# Shaping an antibody interface against a PqqD family protein

The target was a PqqD family protein from an Actinomycetes bacterium, possibly a single domain of the full protein. Its modelled binding site spanned several β-strands, their adjoining loops and a neighbouring helix.

Target sequence: MPGVPDVRPNPEVVFRRLEDEGVLVHLGTNRIYSLNRTGARLWELVAAGHGRSEVKEEMLSEFDVTEQQLEREIETLVSSLLDEGLFTVASSR

Starting antibody Fv: VH: QVQLKESGPGLVQPSQTLSLTCTVSGFSFTGIVLNWVRQATGRGLEWMGGVVLGEYEIYNSALKSRLTITRDTSKSQVFLKMHSLQSEDTATYYCARIKGPDFFQAAQEGAWGQGTTVTVSS VL: DIQMTQSPASLSASLGETVTIECRASEDIRKYLAWYQQKPGKSPQLLIYNADKLYTGVPSRFSGSGSGTQYSLKINSLQSEDVASYFCQHHYRIPITFGGGTKLELK

Structure prediction before any mutation:
Amino acid sequence: MPGVPDVRPNPEVVFRRLEDEGVLVHLGTNRIYSLNRTGARLWELVAAGHGRSEVKEEMLSEFDVTEQQLEREIETLVSSLLDEGLFTVASSR
Amino acid sequence: QVQLKESGPGLVQPSQTLSLTCTVSGFSFTGIVLNWVRQATGRGLEWMGGVVLGEYEIYNSALKSRLTITRDTSKSQVFLKMHSLQSEDTATYYCARIKGPDFFQAAQEGAWGQGTTVTVSS
Amino acid sequence: DIQMTQSPASLSASLGETVTIECRASEDIRKYLAWYQQKPGKSPQLLIYNADKLYTGVPSRFSGSGSGTQYSLKINSLQSEDVASYFCQHHYRIPITFGGGTKLELK
């Protein structure tokens, strides 16, 4: 997918996994977000330093979805997380 | 289903410290935002503070100088202590899972306990 | 903190009438707005979330609308069981705040 930047969690955001779901707190804005199973897993993989293709491959092995469906969900989620300031664009290197 | 139950004294004296307990059952106590809200007759609902993510305490700035919220995750309990009670602290005190923002579908609901009435009088 | 201003403070209406309750936020809350119903002696019960989404089991005569800083709860065809106090609450960020409430009574 062209145009999807490398991303990382904003260091001001705290994440906690709740069984199949996740909760994010942005300490700078005091906003709280709920993530479903897909979103929580995406966050964990990105936070662990996995790149875009590795995130996709790991999630395809864990979820019963088509590759096309997953790519659309990842693109939408990453875009939303960037818009809310929960992800930031990673420096190349 | 998630159930919340408040417990504590019904009648307290001015200047004393209020101690309330919220017990969570029917769901794992993990990372849930649990809140204390009070309601005095003739006044609306006032958010007092809460436990976020099961680890962080947040407070209404107007109350924080005399308010302490703590937790015991092994017992699925959240505690409220409020010092220097006055008659205007007479209210029904609720613990609640107040509806929060949903980024993606999450299973959280706006569950409230039945409330516990605290009267501050001589 | 986000301040929620609710109007009117009290309201009398007849059975079968349509009533509207207003809620204004001090800043854009992006439709993260909930409405609660509270009957005497009971805890608040969720009616509407995300400004216009009906909570499970809530009668369709209740509806919510609005965006930005202005929101409304509408009750069509008022029924006797709708006698209650109604509160708005933003669920946009911490700290959570509520409107002052609207007490609805029958004429």
């Amino acid at each position: 997918m062209p145009g999807v930047p490398d991303v990382r969690p904003n260091p001001e955001v705290v994440f906690r996994r709740l069984e199949d779901e996740g909760v994010l707190v942005h300490l700078g804005t005091n906003r709280i977000y709920s993530l479903n199973r897909t979103g929580a897993r995406l966050w964990e993989l990105v936070a662990a330093g996995h790149g875009r293709s590795e995130v996709k491959e790991e999630m395809l092995s864990e979820f019963d979805v088509t590759e096309q469906q997953l790519e659309r969900e990842i693109e939408t989620l990453v875009s939303s997380l960037l818009d809310e300031g929960l992800f930031t664009v990673a420096s190349s290197r | 289903q998630v159930q919340l139950k408040e417990s504590g004294p019904g009648l307290v004296q001015p200047s004393q410290t209020l101690s309330l307990t919220c017990t969570v059952s029917g769901f794992s106590f993990t990372g849930i935002v649990l809140n204390w809200v009070r309601q005095a007759t003739g006044r609306g609902l006032e958010w007092m503070g809460g436990v976020v993510l099961g680890e962080y305490e947040i407070y209404n700035s107007a109350l924080k100088s005399r308010l302490t919220i703590t937790r015991d995750t092994s017992k699925s309990q959240v505690f409220l202590k409020m010092h220097s009670l006055q008659s205007e602290d007479t209210a029904t005190y609720y613990c609640a899972r107040i509806k929060g923002p949903d980024f993606f579908q999450a299973a959280q609901e706006g569950a409230w306990g039945q409330g516990t009435t605290v009267t501050v009088s001589s | 903190d986000i301040q929620m201003t609710q109007s009117p403070a009290s309201l009398s209406a007849s059975l079968g009438e349509t009533v509207t309750i207003e809620c204004r936020a001090s800043e854009d809350i992006r439709k993260y707005l909930a409405w609660y119903q509270q009957k005497p002696g009971k805890s608040p019960q969720l009616l509407i979330y995300n400004a216009d989404k009906l909570y499970t089991g809530v009668p369709s005569r209740f509806s919510g609308s609005g965006s930005g800083t202005q929101y409304s709860l509408k009750i069509n065809s008022l029924q006797s069981e709708d006698v209650a106090s109604y509160f708005c609450q933003h669920h946009y960020r911490i700290p959570i705040t509520f409107g002052g409430g609207t007490k609805l009574e029958l004429k």

All structures and effects on binding came from a model, and none was tested at the bench. Numbering is sequential along each chain. Antibody residues carry the prefix VH or VL, and unprefixed residues belong to the target.

## CDR-H3 and the surrounding loops

The first mutant combined VH Leu53Asp in CDR-H2, VH Gln108Val in CDR-H3 and VL Tyr32Ala in CDR-L1, and was predicted to diminish binding. Neither it nor the starting antibody could be placed reliably on the target, so contacts offered no explanation. The start remained the current lead.

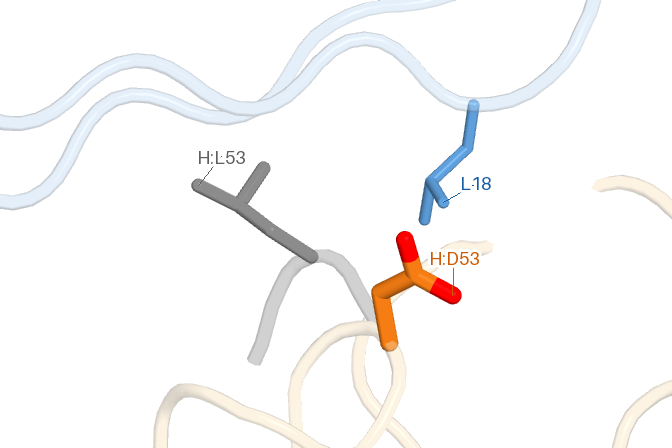
VH Leu53Asp near Leu18, with the old binder laid onto the new pose (old side chain gray, new orange, target residues blue). Here and below, any dashes link polar atoms that lie close in one sampled model; a bond that most other predictions lack is treated as absent in the text.

With VH Gly100Val alone, the modelled interface improved, and this mutant became the current lead. A credible pose emerged, although the valine only grazed Ile32 and Ser34. Replacing flexible glycine with a branched residue may have steadied CDR-H3.

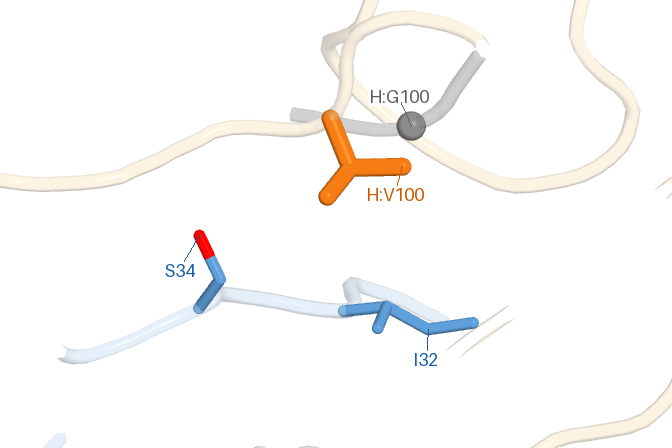
VH Gly100Val beside Ile32 and Ser34.

Pairing VH Phe103Glu with VL Tyr32Phe made the modelled interface deteriorate, and the pose became uncertain again. VH Phe103 had nestled among Tyr33, Leu35, Leu77, Ser80, Leu81, Glu84 and Leu86, a largely hydrophobic pocket probably ill suited to a carboxylate. The VL swap also removed the hydroxyl that had hydrogen-bonded to Glu84, so either could have been responsible.

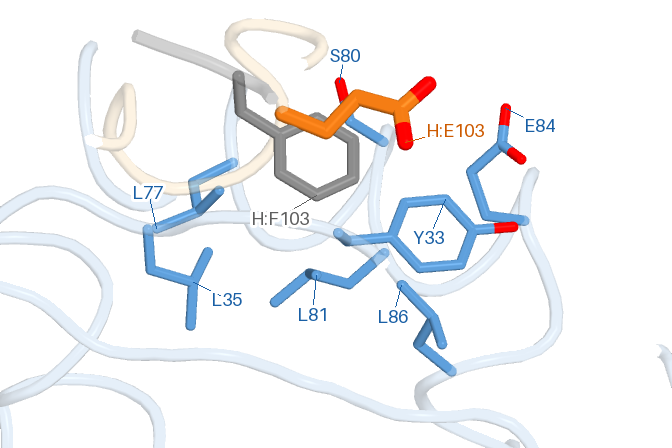
VH Phe103Glu, laid onto the earlier pose, among Tyr33, Leu35, Leu77, Leu81 and Leu86.

VH Arg97Glu, VL Tyr92Trp and VL Ile94Phe were together predicted to diminish binding. The larger CDR-L3 residues kept their predecessors' contacts with Asn30, Arg31 and Ile32. The charge reversal in CDR-H3, however, removed a salt bridge to Glu21, making it the likeliest cause.

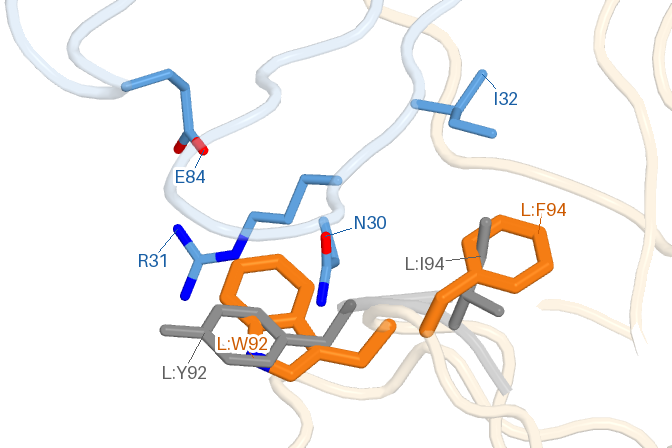
VL Ile94Phe and VL Tyr92Trp with Asn30, Arg31, Ile32 and Glu84.

The modelled interface deteriorated under VH Ile32Gln, VL Arg30Val and VL Arg93Ser. In the current lead, VH Ile32 of CDR-H1 rested on Val23, VL Arg30 formed a salt bridge with Glu84 despite lying near Arg31, and VL Arg93 made only glancing contacts. Losing the packing or the bridge might have mattered, but the mutant had no dependable pose to inspect.

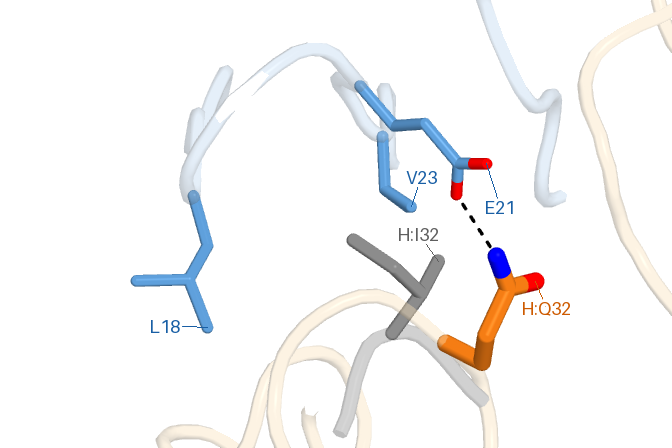
VH Ile32Gln near Leu18, Glu21 and Val23.

## The pocket between strand and helix, and its surroundings

VH Phe104Gly with VL Tyr92Phe was predicted to boost binding, and both swaps were carried forward. Glycine gave up the ring's contacts with Asn36 and Leu77, while VL Phe92 still lay against Arg31. Packing on Ser34 passed from VH Asp102 to VH Val100, suggesting that CDR-H3 had resettled, although neither swap was tested alone.

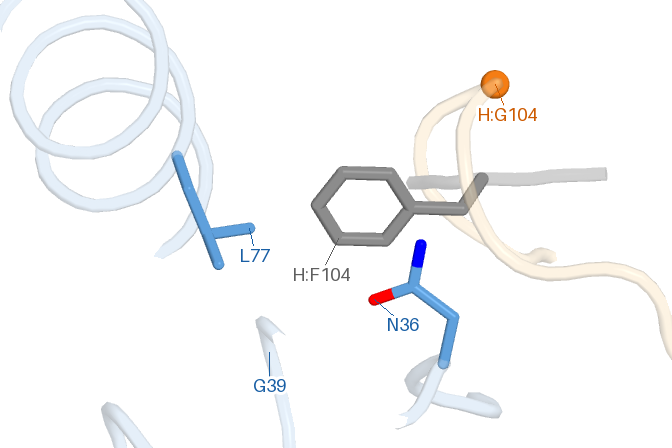
VH Phe104Gly beside Asn36, Gly39 and Leu77.

When VH Ser28Pro, VH Thr30Phe and VH Phe103His were combined, the modelled interface deteriorated. The two CDR-H1 positions remained peripheral. Histidine kept Tyr33 and reached Glu84 but lost Ser80 and all the pocket's leucines, probably because its smaller, more polar ring matched them poorly.

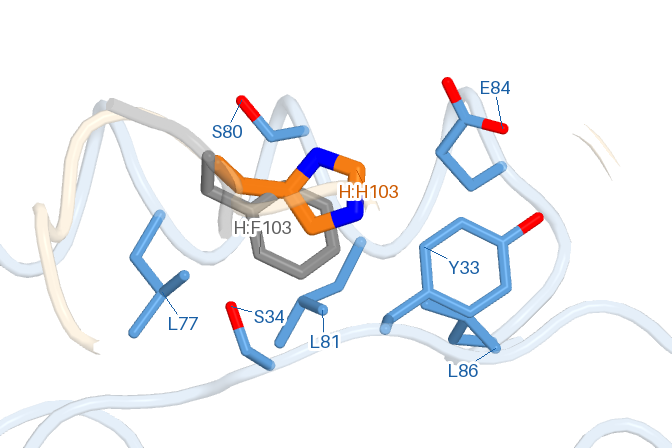
VH Phe103His with Tyr33, Leu77, Leu81, Glu84 and Leu86.

The single swap VH Val52Leu left predicted binding essentially unchanged and was not retained. Both residues leaned on Val25, so this CDR-H2 position apparently had room for an extra carbon but little use for it.

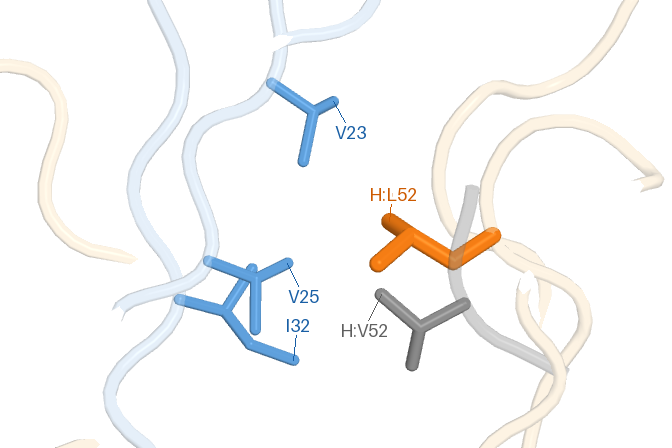
VH Val52Leu near Val23, Val25 and Ile32.

A mutant carrying VH Asp102Gln, VH Phe103Ile and VH Ala106Leu improved the modelled interface and became the current lead. VH Ile103 held most of the pocket, though not Leu77, and added main-chain hydrogen bonds to the backbones of Ser34 and Asn36. Its β-branched side chain may have encouraged this strand-like pairing.

VH Leu106 packed against Glu21, Ser34, Leu35 and Asn36, a surface that alanine had scarcely reached, whereas VH Gln102 merely brushed Ser34, as aspartate had. Together the gains seemed to outweigh the losses, which included the salt bridge from VH Arg97 to Glu21.

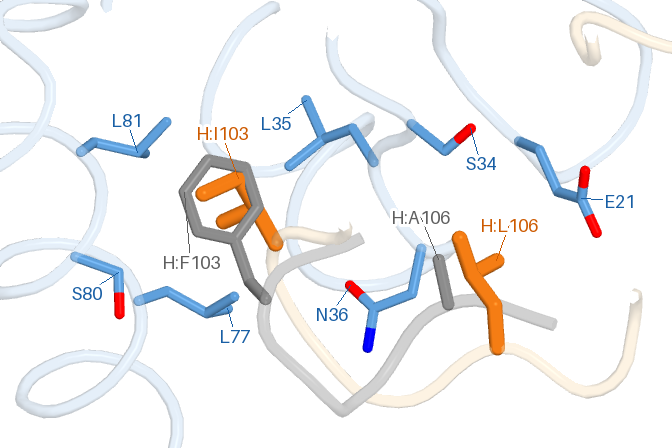
VH Phe103Ile and VH Ala106Leu with Glu21, Ser34, Leu35, Asn36 and Leu81.

## The strand edge from Arg31 to Asn36

VH Gly104Leu plus VH Leu106Pro was predicted to diminish binding sharply. The new leucine reached Leu77, but proline reduced the broad packing of VH Leu106 to a faint touch on Asn36. VH Ile103 also lost its backbone bond to Asn36, suggesting that bulk and rigidity had distorted the loop.

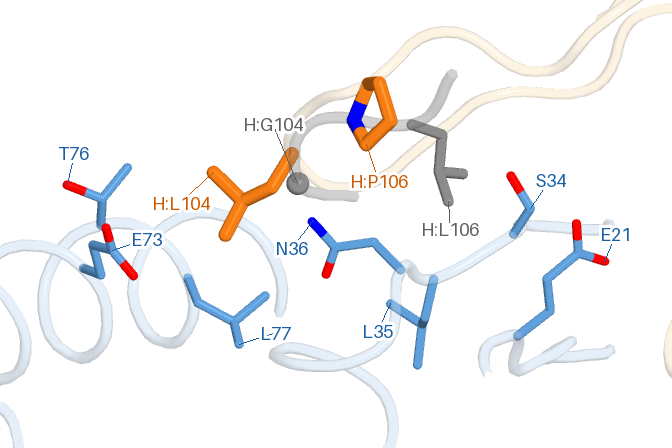
VH Leu106Pro and VH Gly104Leu with Glu21, Ser34, Leu35, Asn36 and Leu77.

After VH Gln102Ile and VH Leu106Tyr, the modelled interface deteriorated markedly. Isoleucine gained packing on Ser34, but tyrosine found no stable contact, and VH Ile103 lost Leu86. The aromatic ring may have been too large for the surface that leucine had occupied.

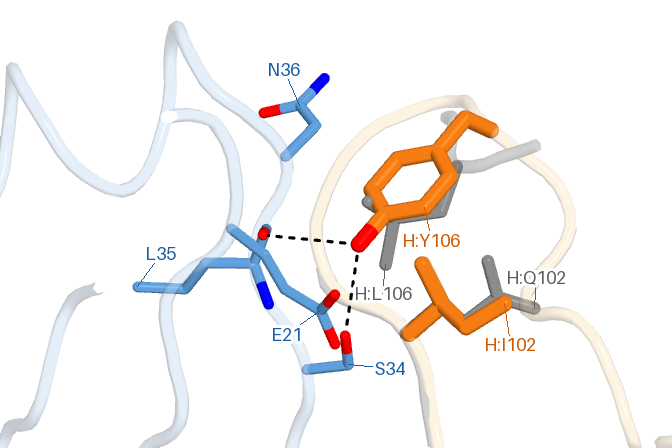
VH Leu106Tyr and VH Gln102Ile near Glu21, Ser34, Leu35 and Asn36.

Combining VH Pro101Tyr with VH Gln105Ala was predicted to diminish binding greatly. Tyrosine preserved proline's contact with Tyr33 and backbone bond to Ser34, and even reached Glu84. However, the backbone hydrogen bond from VH Gln105 to Asn36 disappeared, and VH Ile103 lost Ser80 and Leu86, as though the loop sat less snugly.

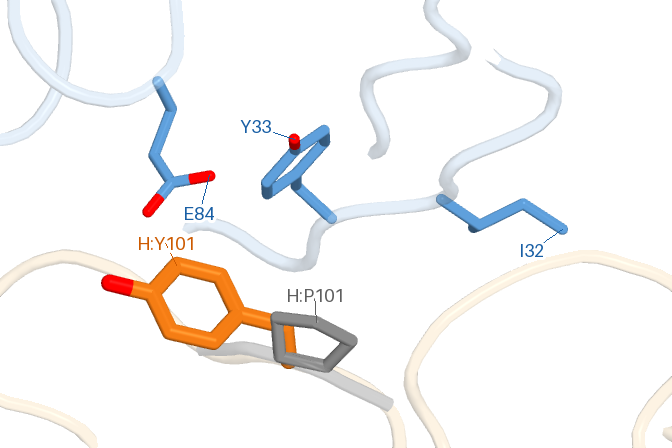
VH Pro101Tyr beside Ile32, Tyr33 and Glu84.

The modelled interface held about level with VH Gln108His and VL Phe92Lys, and the current lead stayed. Neither residue at VH position 108 engaged the target steadily. Lysine traded packing on Arg31 for a like-charge encounter, perhaps offset by the return of the salt bridge between VH Arg97 and Glu21.

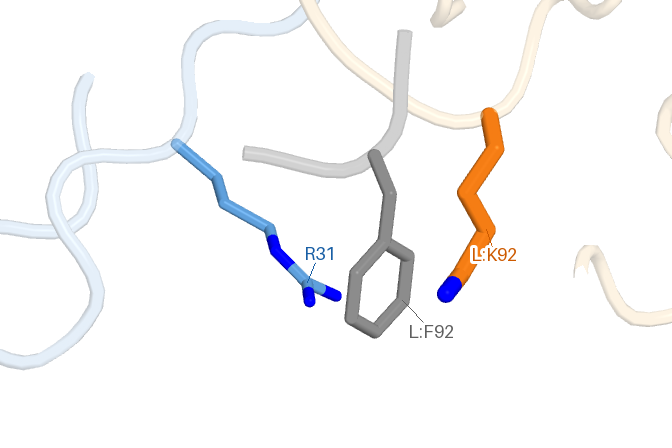
VL Phe92Lys next to Arg31.

VH Val100Gln, VH Gln105Thr and VH Gln108His made little difference to predicted binding and were not kept. Glutamine replaced valine's light contacts with a hydrogen bond to Ser34, while histidine skimmed Glu21 and Ser34. Threonine maintained the backbone bond to Asn36, which evidently did not require glutamine.

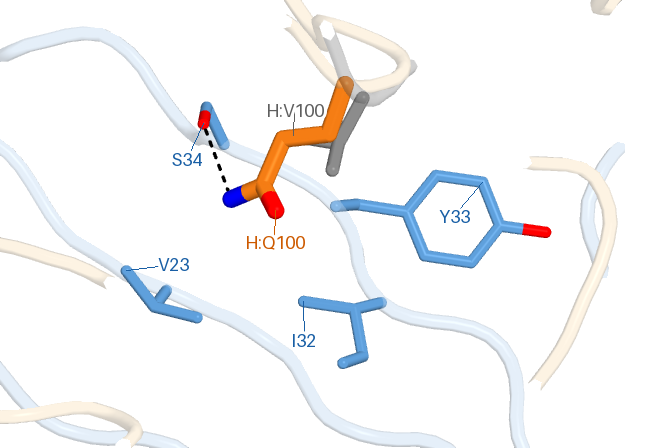
VH Val100Gln with Val23, Ile32, Tyr33 and Ser34.

## The sheet face and the adjoining CDR-H3 contacts

With VH Val33Leu, VH Tyr56Phe and VL Ile96Leu, the modelled interface improved, and all three entered the current lead. Lacking its hydroxyl, the CDR-H2 ring shifted from Val14 to Val25 and Leu27, both suitably nonpolar partners. VH Leu33 kept the contact with the target's Ile32, while neighbouring VH Ile32 gained Arg17, Leu18 and Glu21. VL position 96 made no lasting contact before or after. Closer packing on the sheet was a plausible explanation, though no swap was isolated.

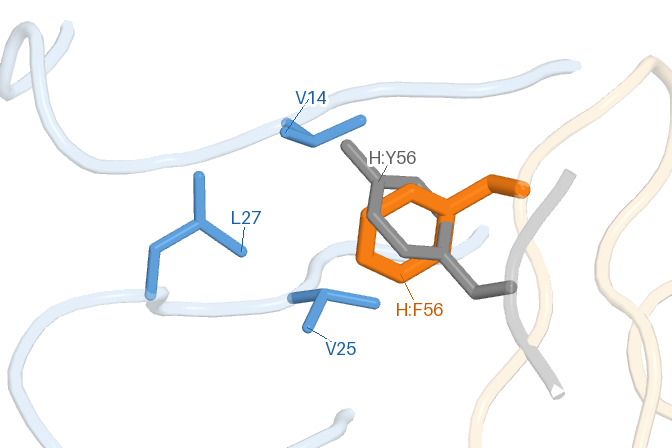
VH Tyr56Phe near Val14, Val25 and Leu27.

The swaps VH Thr30Glu, VH Ile32Lys and VL Ile94Leu were predicted to diminish binding. Lysine formed a salt bridge with Glu21 but surrendered packing across Arg17, Leu18, Glu21, Gly22 and Val23, and the new glutamate approached the like-charged Glu19. VL Leu94 kept the backbone bond to Asn30, so the cost probably arose in CDR-H1.

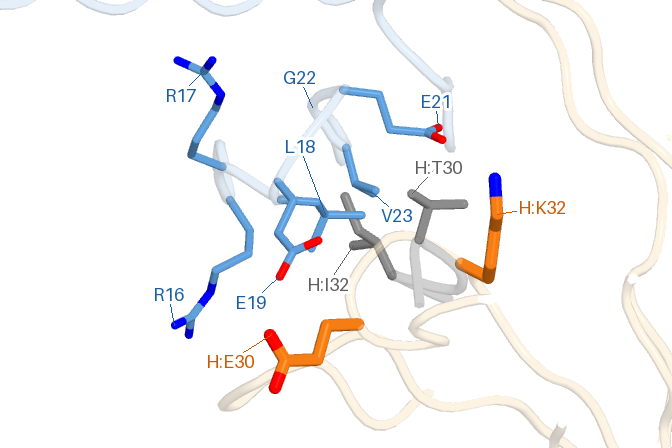
VH Ile32Lys and VH Thr30Glu with Arg17, Leu18, Glu19, Glu21 and Val23.

Under VH Pro101Lys and VH Gly104Pro, the modelled interface deteriorated severely. Lysine retained the contacts with Tyr33 and Ser34, and the new proline pressed on Asn36 and Leu77, which glycine had only brushed. Yet both VH Ile103 and VH Gln105 lost their hydrogen bonds to Asn36. Proline's ring may have prevented the backbone shape those bonds needed.

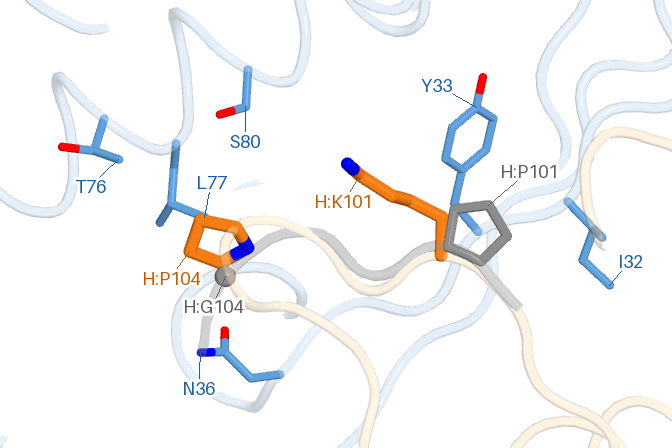
VH Pro101Lys and VH Gly104Pro with Ile32, Tyr33, Asn36 and Leu77.

## The interface as a whole

The best design carried VH Val33Leu, VH Tyr56Phe, VH Gly100Val, VH Asp102Gln, VH Phe103Ile, VH Phe104Gly, VH Ala106Leu, VL Tyr92Phe and VL Ile96Leu. Its interface was confidently modelled and greatly improved over the start.

Final sequence: VH: QVQLKESGPGLVQPSQTLSLTCTVSGFSFTGILLNWVRQATGRGLEWMGGVVLGEFEIYNSALKSRLTITRDTSKSQVFLKMHSLQSEDTATYYCARIKVPQIGQLAQEGAWGQGTTVTVSS VL: DIQMTQSPASLSASLGETVTIECRASEDIRKYLAWYQQKPGKSPQLLIYNADKLYTGVPSRFSGSGSGTQYSLKINSLQSEDVASYFCQHHFRIPLTFGGGTKLELK

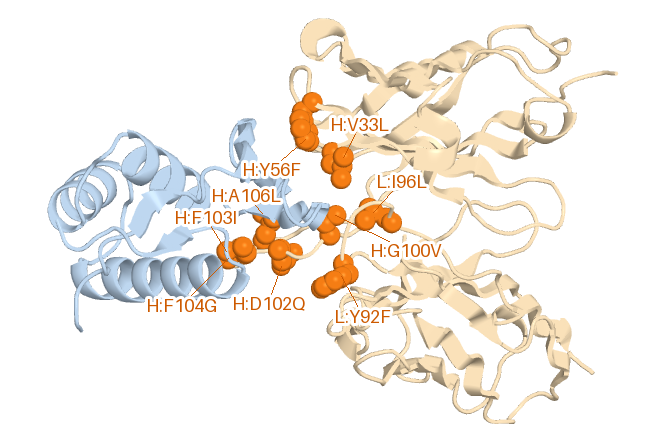
The final complex, with the target pale blue, the binder pale orange and side chains that differ from the start as orange spheres.

The predictions favored a CDR-H3 that paired its backbone with Ser34 and Asn36, through VH positions 101, 103 and 105, while setting a hydrophobic residue such as VH Ile103 between strand and helix. The preferred loop had valine or glutamine at VH 100, proline at VH 101, glycine at VH 104 and leucine at VH 106, although most of this evidence came from combined swaps.

Around that loop, the predictions favored nonpolar side chains at VH 32, 33, 52 and 56 to cover the sheet. VL Arg30 and VL Tyr32 supplied polar partners for Glu84, and VL Ile94 bonded to the backbone of Asn30. They disfavored mutants with polar or charged residues at VH 32 or 103, an acid at VH 97 near Glu21, or proline or tyrosine at VH 106. Added side-chain packing fared especially poorly when it came with the loss of backbone hydrogen bonds to Asn36.